The target is a bacterial type II toxin-antitoxin mRNA interferase toxin of the RelE/StbE family.

Target sequence: MLRIIFKTAMGSWQLKMAKTFKEILEDLKKADKKRYKKLVEKLELFTKELLEALEKGKPVSKKYRLHQLQNFRYKGILYPDAYDAHLGGDTLLIFLIDKSSKTVIYLFLGSHSELFK

Starting antibody Fv, with heavy (HC) and light (LC) chains each numbered sequentially: VH: DVQLQESGPSLVKPSQTLSLTCSVTGDSITDGFWSWIRKFPGNRLEYMGYVDFSGDTDYNPSLKSRISITRDTSKNQYYLDLNSVTTEDTATYYCANLALGYWGQGTLVTVSA VL: DIVLTQSPATLSVTPGNSVSLSCRASQSVEEDLHWYQQKSHESPRLLIKYAEFLESGIPSRFSGSGSGTDFTLSINSVETEDFGMYFCQQSDGTIDTFGGGTKLEIK

This is the structural model for those sequences.
């Protein structure tokens, strides 16, 4: 069972990981422990910066090319308010920001080809 | 503020086990990856290994079965054990969380008869 | 293991001048290359993460560039507090590795 991997709260903001996201990380750890560590470390750093940025009303670093997606679909499900961020290499993080609950929800992790078929 | 502090003996005899403690304050070792790094005389740095948030470890192959990294989450501490040391293990030892840029101040361990 | 080769081994500079330090990887590490400063009797200090991103609290005279195998740390208008050792570190390979360092010293 996937445990909390890194700090998931900062100030009034919190992070939740969707079941699909946890399954992706668990599968990666089994298949490629080195790539798993590399991605989790990048996720930890991005999460710290994102939650701080949301708390203080500041942008995240341009390196992440953070932007809102237009009508993102994945396996038949529409996510009209999803964001994407680039963690390096061809790896994308897809997530939601719920301002009313001050919650970020990590949904998917994968390559462009895996996520944007 | 996050602080890491190494502690342990400064002198170890050959063939003995070098044992160090990293005490972490300001963050929890149940998050992220917690590493040991050493710096030899002559300024060469070597990554030794880590323990992660779930207690899993991975080690530099050059240290193979001599190294063990463990933790005690109730004390927020993690540990290095390096078995069967020689004078070649004389170095400054650091604990670190490399992803977040946290380093201890380092502790010099001399291996000498 | 991925070997990181830093050059030059020693770089002598007069304060106020600019310098560039090289780190070359034996195989591509993508952008997963980081730069540290270490002064005598201190722990390493992270300067640049992922080739080009300046850490919080690091002076803007420091910058990084490169990807793949060739990376550069630049210091614009070196100040007296900048003298010391500089290391690169990669986090792409099976095990992290460090370069041999460049000593930045006063001319």
């Amino acid at each position: 069972m996937l445990r909390i991997i890194f700090k998931t709260a900062m100030g009034s903001w919190q992070l939740k990981m969707a079941k699909t996201f946890k399954e992706i990380l668990e599968d990666l750890k089994k298949a490629d422990k080195k790539r798993y560590k590399k991605l989790v470390e990048k996720l930890e750093l991005f999460t710290k910066e994102l939650l701080e940025a949301l708390e203080k009303g500041k942008p995240v670093s341009k390196k992440y090319r953070l932007h809102q997606l237009q009508n993102f679909r994945y396996k038949g499900i529409l996510y009209p308010d999803a964001y994407d961020a680039h963690l390096g290499g061809d790896t994308l993080l897809i997530f939601l920001i719920d301002k009313s609950s001050k919650t970020v929800i990590y949904l998917f992790l994968g390559s462009h080809s895996e996520l944007f078929k | 503020d996050v602080q890491l502090q190494e502690s342990g003996p400064s002198l170890v005899k050959p063939s003995q086990t070098l044992s160090l403690t990293c005490s972490v304050t300001g963050d929890s070792i149940t998050d992220g990856f917690w590493s040991w790094i050493r710096k030899f005389p002559g300024n060469r740095l070597e990554y030794m290994g880590y323990v992660d948030f779930s207690g899993d470890t991975d080690y530099n192959p050059s240290l193979k079965s001599r190294i063990s990294i463990t933790r005690d989450t109730s004390k927020n501490q993690y540990y290095l054990d390096l078995n069967s040391v020689t004078t070649e293990d004389t170095a400054t030892y650091y604990c670190a969380n490399l992803a977040l840029g946290y380093w201890g101040q380092g502790t010099l361990v001399t291996v000498s008869a | 293991d991925i070997v990181l080769t830093q050059s030059p081994a020693t770089l002598s500079v007069t304060p106020g001048n600019s310098v560039s330090l090289s780190c070359r990887a034996s195989q591509s590490v993508e952008e997963d290359l980081h730069w540290y400063q270490q002064k005598s009797h201190e722990s390493p200090r992270l300067l640049i993460k992922y080739a080009e991103f300046l850490e919080s609290g690091i002076p803007s005279r420091f910058s990084g560039s490169g990807s793949g195998t060739d990376f550069t740390l630049s210091i614009n208008s070196v100040e007296t507090e900048d003298f010391g050792m500089y290391f690169c570190q990669q986090s792409d390979g099976t095990i992290d590795t460090f370069g041999g360092g460049t000593k930045l010293e006063i001319k």

All structures here were computed, so every effect on binding is a prediction rather than a measurement.

The first mutant changed HC aspartate 56 to arginine, where the aspartate formed a salt bridge with the target's Lys29. The modelled interaction got weaker. Arginine put a positive charge beside that lysine, and HC Asp52 lost its own bridge to it, suggesting that repulsion unsettled the loop.

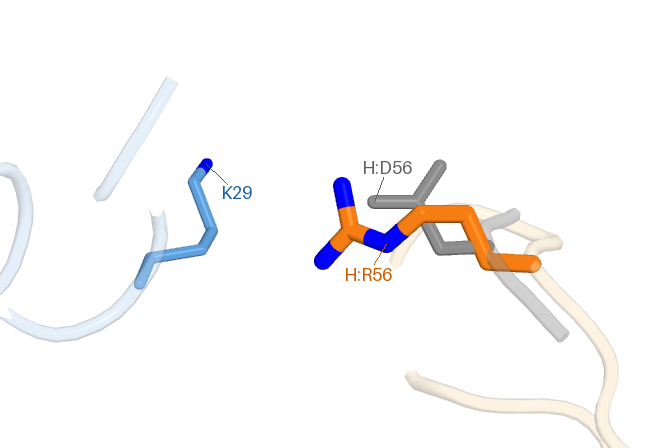
HC aspartate 56 to arginine near target Lys29, with the old side chain gray, the new one orange and target residues blue. In every panel, a dashed line is a polar contact in that particular model; the text counts only contacts that most of the models share.

Returning to the starting template, the next mutant took LC threonine 94, which only grazed the target's Lys34, to aspartate. Predicted binding was essentially unchanged. The aspartate also stayed at the margin, apparently too poorly placed to pair with the lysine.

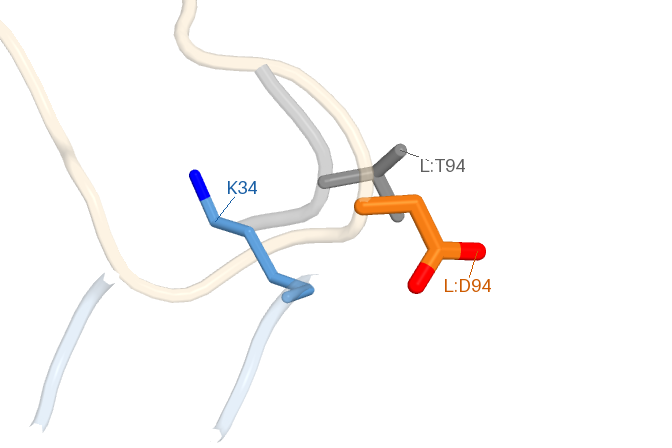
LC threonine 94 to aspartate near target Lys34.

HC tyrosine 50 to glutamate was paired with LC glutamate 31 to leucine. The tyrosine rested against the target's Lys37, while the glutamate bridged to Lys42 and hydrogen-bonded to the Gly89 backbone. The modelled interaction became far weaker. No reliable pose emerged, and this mutant alone could not show which mutation was responsible.

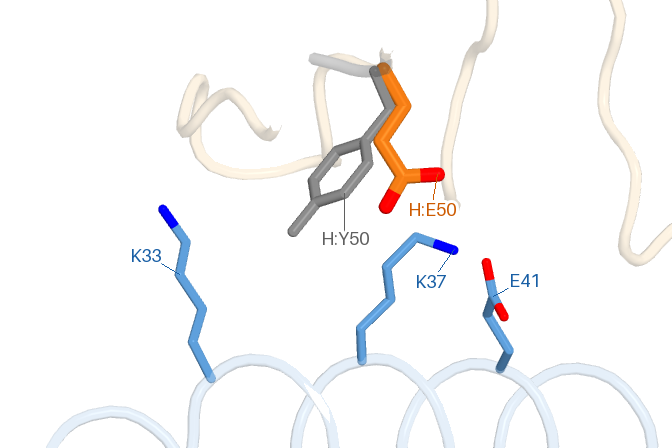
HC tyrosine 50 to glutamate, overlaid on the template's pose, with target Lys33, Lys37 and Glu41.

Another pair changed HC phenylalanine 53 to aspartate and LC tyrosine 50 to glutamate. The former lay against the target's Ile5 and Tyr36, the latter against Lys42 and Leu45. Predicted binding weakened sharply, leaving no dependable pose. Trading aromatic rings for small charged groups probably removed nonpolar packing at one or both sites.

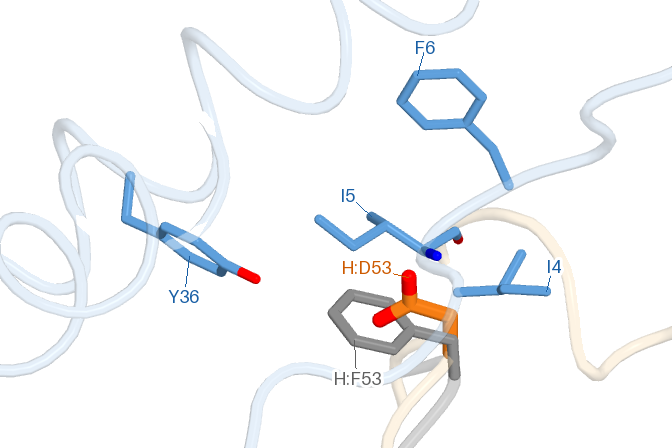
HC phenylalanine 53 to aspartate, overlaid on the template's pose, with target Ile4, Ile5, Phe6 and Tyr36.

LC threonine 94, on the fringe of the target's Lys34, was then mutated to tryptophan. The modelled interaction held steady. Even this large ring hardly reached the lysine, so bulk alone seemed to offer little here.

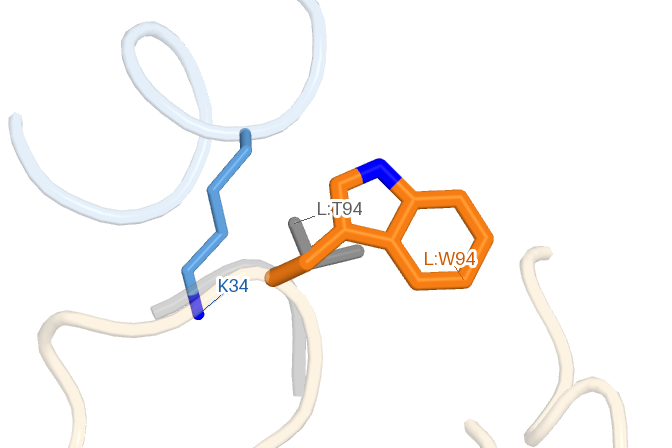
LC threonine 94 to tryptophan near target Lys34.

LC glutamate 31 to alanine tested the side chain that engaged the target's Lys42 and Gly89. It made no appreciable difference to predicted binding. Alanine kept no stable contact, implying that the glutamate's bonds were dispensable, perhaps because LC Asp32 also paired with Lys42.

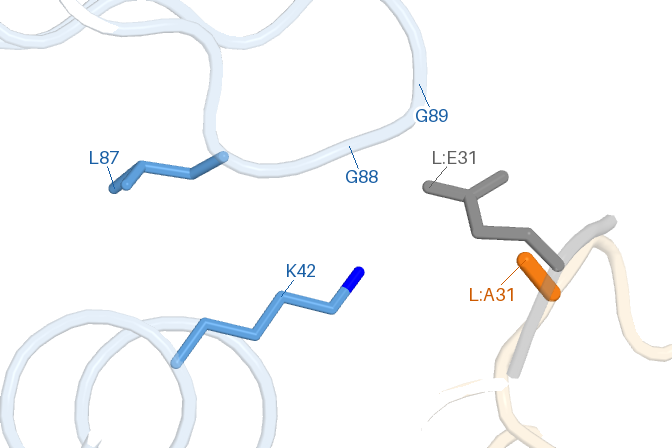
LC glutamate 31 to alanine, with target Lys42, Leu87, Gly88 and Gly89.

Next came HC phenylalanine 53 to tryptophan with LC threonine 94 to valine, replacing the ring against the target's Ile5 and Tyr36 and the residue skimming Lys34. The modelled interaction got stronger, and this mutant became the template. Tryptophan hydrogen-bonded to Tyr36, which phenylalanine cannot do, and valine nestled against Lys33 and Lys34. Salt bridges also appeared from HC Asp58 to Lys33 and from LC Asp96 to Lys37. Either mutation, or both, could have supplied the gain.

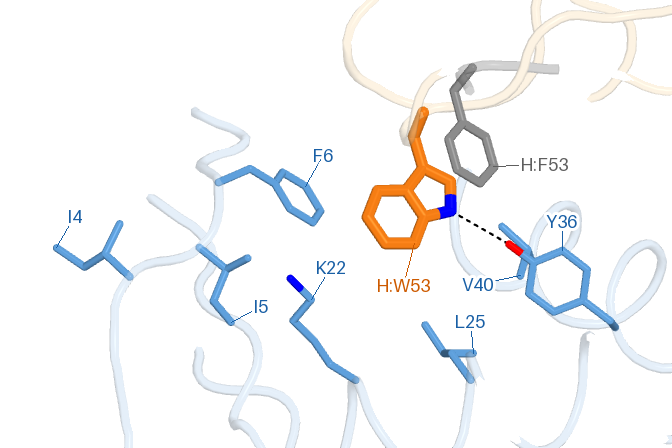
HC phenylalanine 53 to tryptophan, with target residues including Ile5, Lys22, Leu25 and Tyr36.

HC glycine 32 to arginine was combined with HC leucine 100 to tryptophan. The glycine brushed the target's Glu44, and the leucine covered Glu44, Leu45 and Lys48. Predicted binding stayed level with the template. Arginine remained peripheral, while tryptophan reached Met10 and Thr47 and added hydrogen bonds. Lost packing on Leu45 and between HC Phe33 and Glu41 may have offset those additions.

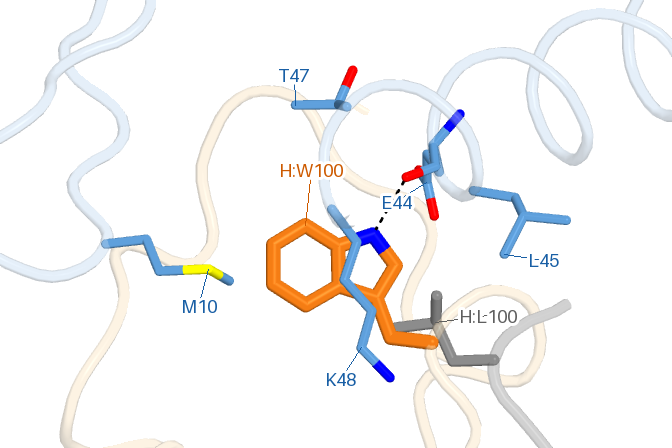
HC leucine 100 to tryptophan, with target Met10, Glu44, Leu45, Thr47 and Lys48.

HC tyrosine 50 to glutamate was then tried alone, replacing the ring against the target's Lys37. The modelled interaction got much weaker. Glutamate did form a salt bridge with Lys37, but the antibody shifted, pulling HC Phe33 off Val40 and Glu41 and HC Asp52 off Lys29. The ring probably helped seat the antibody in a way that a charge pair could not.

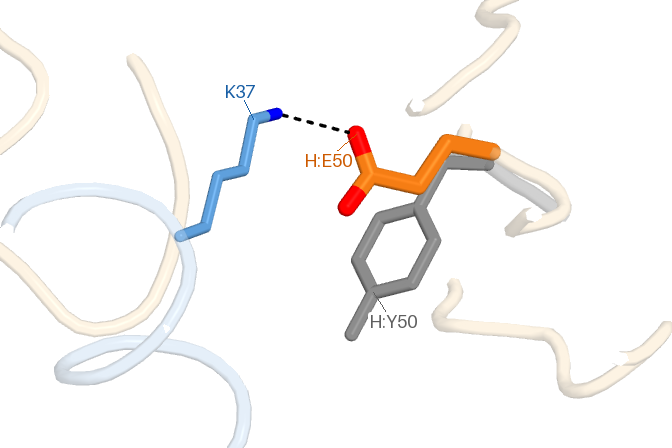
HC tyrosine 50 to glutamate near target Lys37, with the template overlaid on the mutant's pose.

LC phenylalanine 53 to tyrosine accompanied LC valine 94 to alanine. The phenylalanine leaned on the target's Lys63, and the valine on Lys33 and Lys34. The modelled interaction was about as strong as before. Tyrosine kept the Lys63 contact, while alanine scarcely reached Lys34. New bonds from neighboring residues to Lys34 may have made up for contacts lost elsewhere.

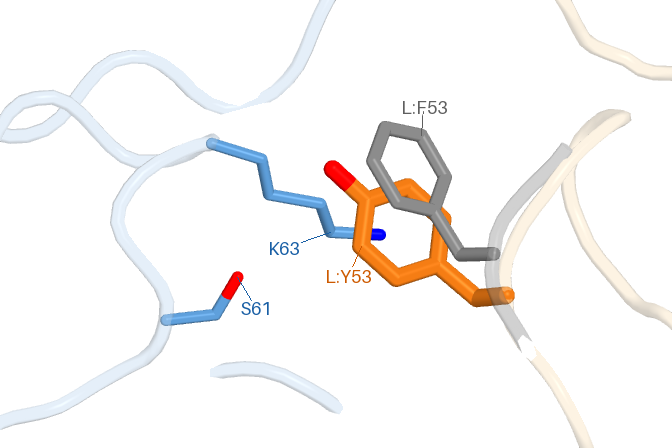
LC phenylalanine 53 to tyrosine, with target Ser61 and Lys63.

HC aspartate 58, which lay against the target's Lys33 and formed a salt bridge with it, was changed to arginine. Predicted binding weakened. As at HC position 56, an attractive pair had become neighboring positive charges, the likely cause.

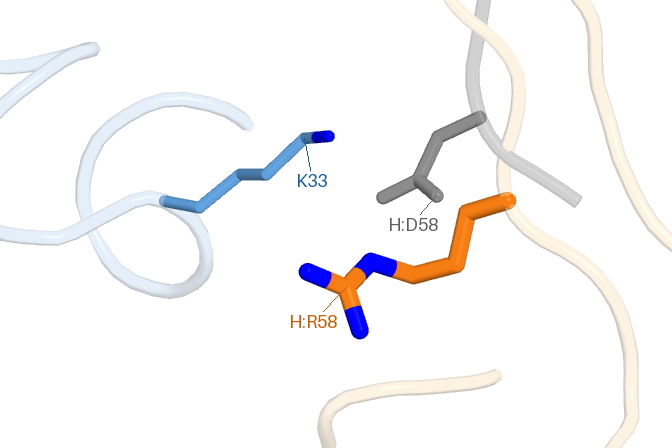
HC aspartate 58 to arginine near target Lys33.

LC glycine 93 to serine altered a residue in only glancing contact with the target's Lys37. The modelled interaction strengthened, and the serine joined the template. Its contact was just as faint, so the contacts did not explain the gain. Serine is less flexible than glycine and might have steadied the loop.

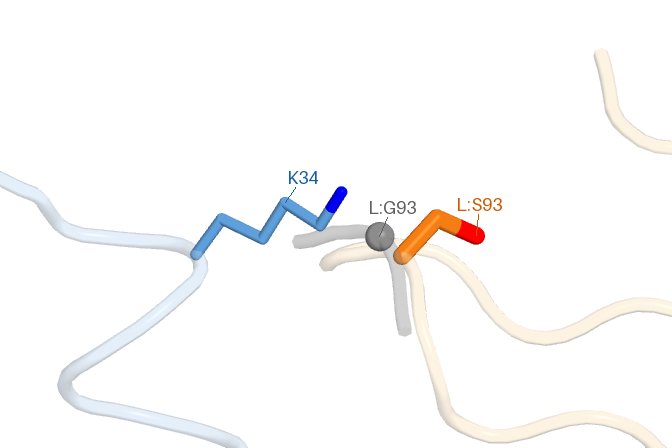
LC glycine 93 to serine near target Lys34.

HC phenylalanine 33, seated on the target's Lys37, Val40 and Glu41, was mutated to leucine. The modelled interaction got stronger, making this the new template. Leucine kept that packing, and its backbone hydrogen-bonded to Glu44. HC Trp53 gained contact with Lys22 and Leu25, and HC Asp52 bonded to Tyr36, although the light chain lost its bridge to Lys42 and its contact with Lys63. The smaller side chain may have let the heavy chain settle closer.

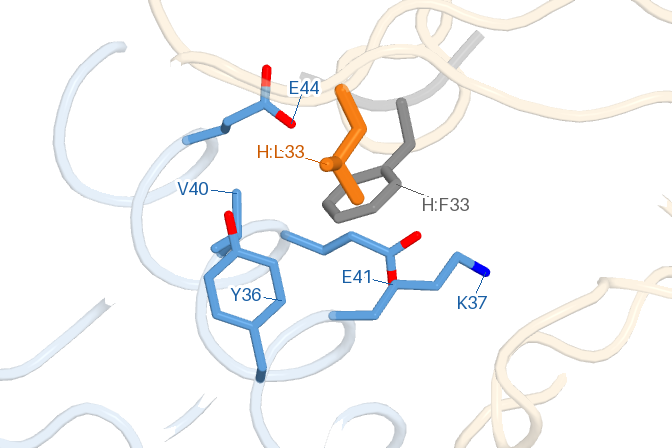
HC phenylalanine 33 to leucine, with target Tyr36, Lys37, Val40, Glu41 and Glu44.

HC tryptophan 53 to tyrosine was tested alongside LC aspartate 92 to tyrosine. The tryptophan lay across the target's Met17, Lys22, Leu25 and Glu26 and bonded to Tyr36, while the aspartate bridged to Lys34 and Lys38. Predicted binding barely moved. HC Tyr53 filled much the same site, bonding to Glu26 and the Lys22 backbone, and LC Tyr92 packed and bonded against Lys34. These contacts plausibly stood in for the old ones.

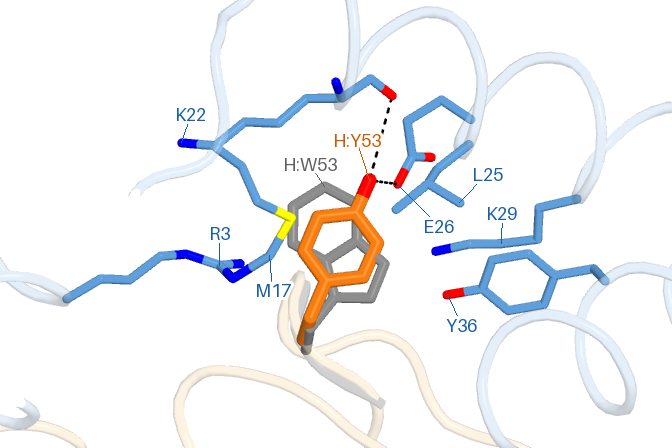
HC tryptophan 53 to tyrosine, with target residues including Met17, Lys22, Leu25, Glu26 and Tyr36.

HC aspartate 31, by now only skirting the target's Leu15 and Glu44, was changed to serine. The modelled interaction remained comparable. Serine picked up contact with Phe6, apparently too minor to matter.

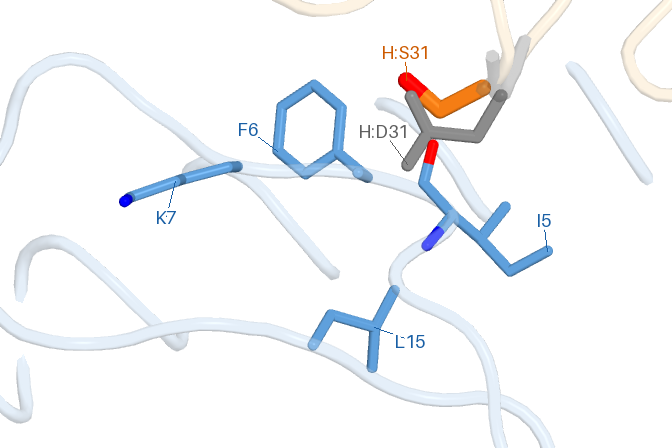
HC aspartate 31 to serine, with target Ile5, Phe6, Lys7 and Leu15.

HC tryptophan 53 to histidine revisited the ring that spanned the target's Met17, Lys22, Leu25 and Glu26 and bonded to Tyr36. The modelled interaction was far weaker, with no trustworthy pose. Histidine is smaller and more polar than phenylalanine, tyrosine or tryptophan, and probably covered this partly hydrophobic site poorly.

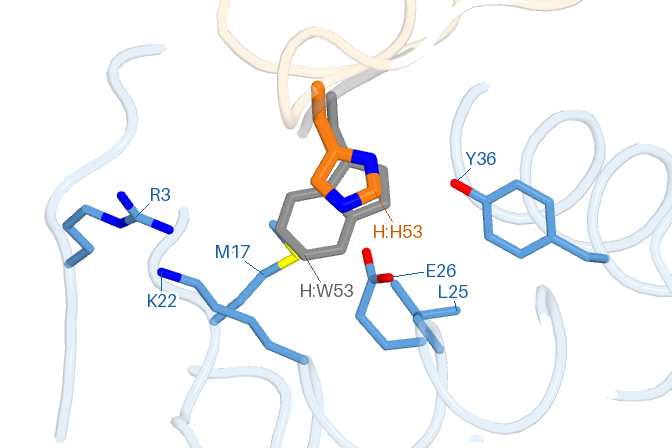
HC tryptophan 53 to histidine, overlaid on the template's pose, with target residues including Met17, Leu25 and Tyr36.

HC leucine 33 to alanine was paired with LC tyrosine 50 to glutamate. The leucine sat on the target's Lys37, Val40 and Glu41, and the tyrosine on Lys42 and Leu45. Predicted binding fell steeply, and no convincing pose remained. Both mutations removed nonpolar surface, so either could have been to blame.

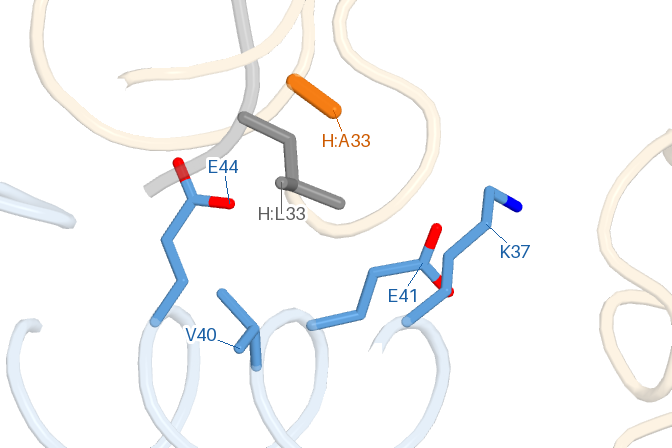
HC leucine 33 to alanine, with target Lys37, Val40, Glu41 and Glu44.

HC aspartate 31, in light contact with the target's Leu15 and Glu44, was also mutated to threonine. The modelled interaction stayed much the same. Threonine merely brushed those residues and Lys7, consistent with a tolerant edge position.

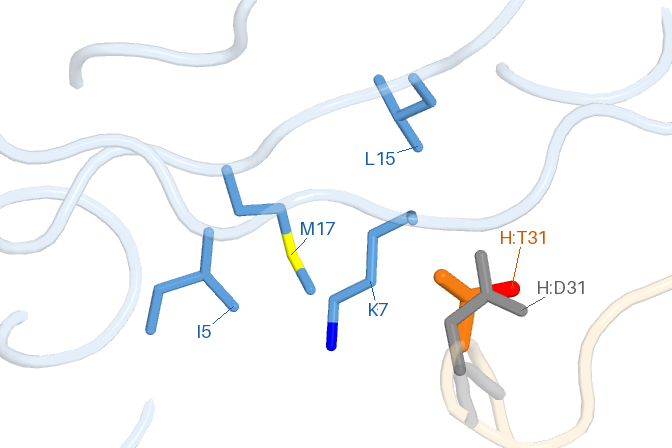
HC aspartate 31 to threonine, with target Ile5, Lys7, Leu15 and Met17.

The best design carried HC phenylalanine 33 to leucine, HC phenylalanine 53 to tryptophan, LC glycine 93 to serine and LC threonine 94 to valine. Its modelled interaction was far stronger than the starting antibody's, with a confidently predicted interface.

Final sequence: VH: DVQLQESGPSLVKPSQTLSLTCSVTGDSITDGLWSWIRKFPGNRLEYMGYVDWSGDTDYNPSLKSRISITRDTSKNQYYLDLNSVTTEDTATYYCANLALGYWGQGTLVTVSA VL: DIVLTQSPATLSVTPGNSVSLSCRASQSVEEDLHWYQQKSHESPRLLIKYAEFLESGIPSRFSGSGSGTDFTLSINSVETEDFGMYFCQQSDSVIDTFGGGTKLEIK

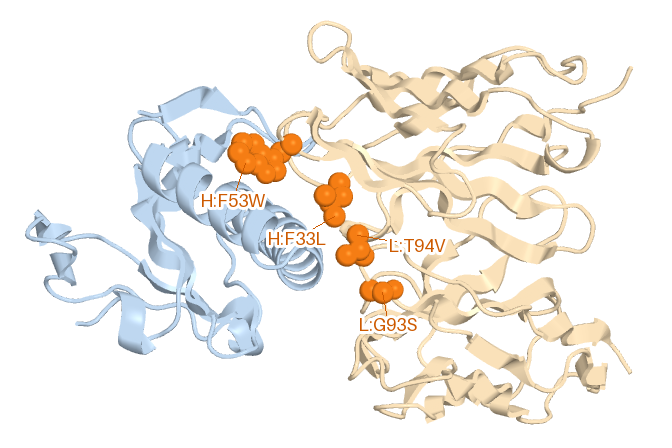
The final complex, with the target pale blue, the antibody pale orange and the mutated side chains as orange spheres.

Overall, the predictions favored nonpolar packing on the target's helices, supported by acidic residues facing its lysines. HC position 53 suited a large aromatic ring near Met17, Leu25 and Tyr36, with tryptophan retained and tyrosine a plausible alternative. Leucine beat phenylalanine at HC 33, over Lys37, Val40 and Glu41, and HC 50 called for its tyrosine against Lys37. LC Tyr50 and HC Leu100 covered the area around Leu45, though neither was mutated alone.

The target's Lys29 and Lys33 favored aspartate at HC 56 and 58, while light-chain acids paired with Lys34, Lys37 and Lys38. Serine was preferred to glycine at LC 93, whereas HC 31, LC 31 and LC 94 tolerated varied side chains. The changes to avoid, by these predictions, were arginine facing the lysines, histidine at HC 53, and acids in place of packed aromatic rings, even where a new salt bridge could form.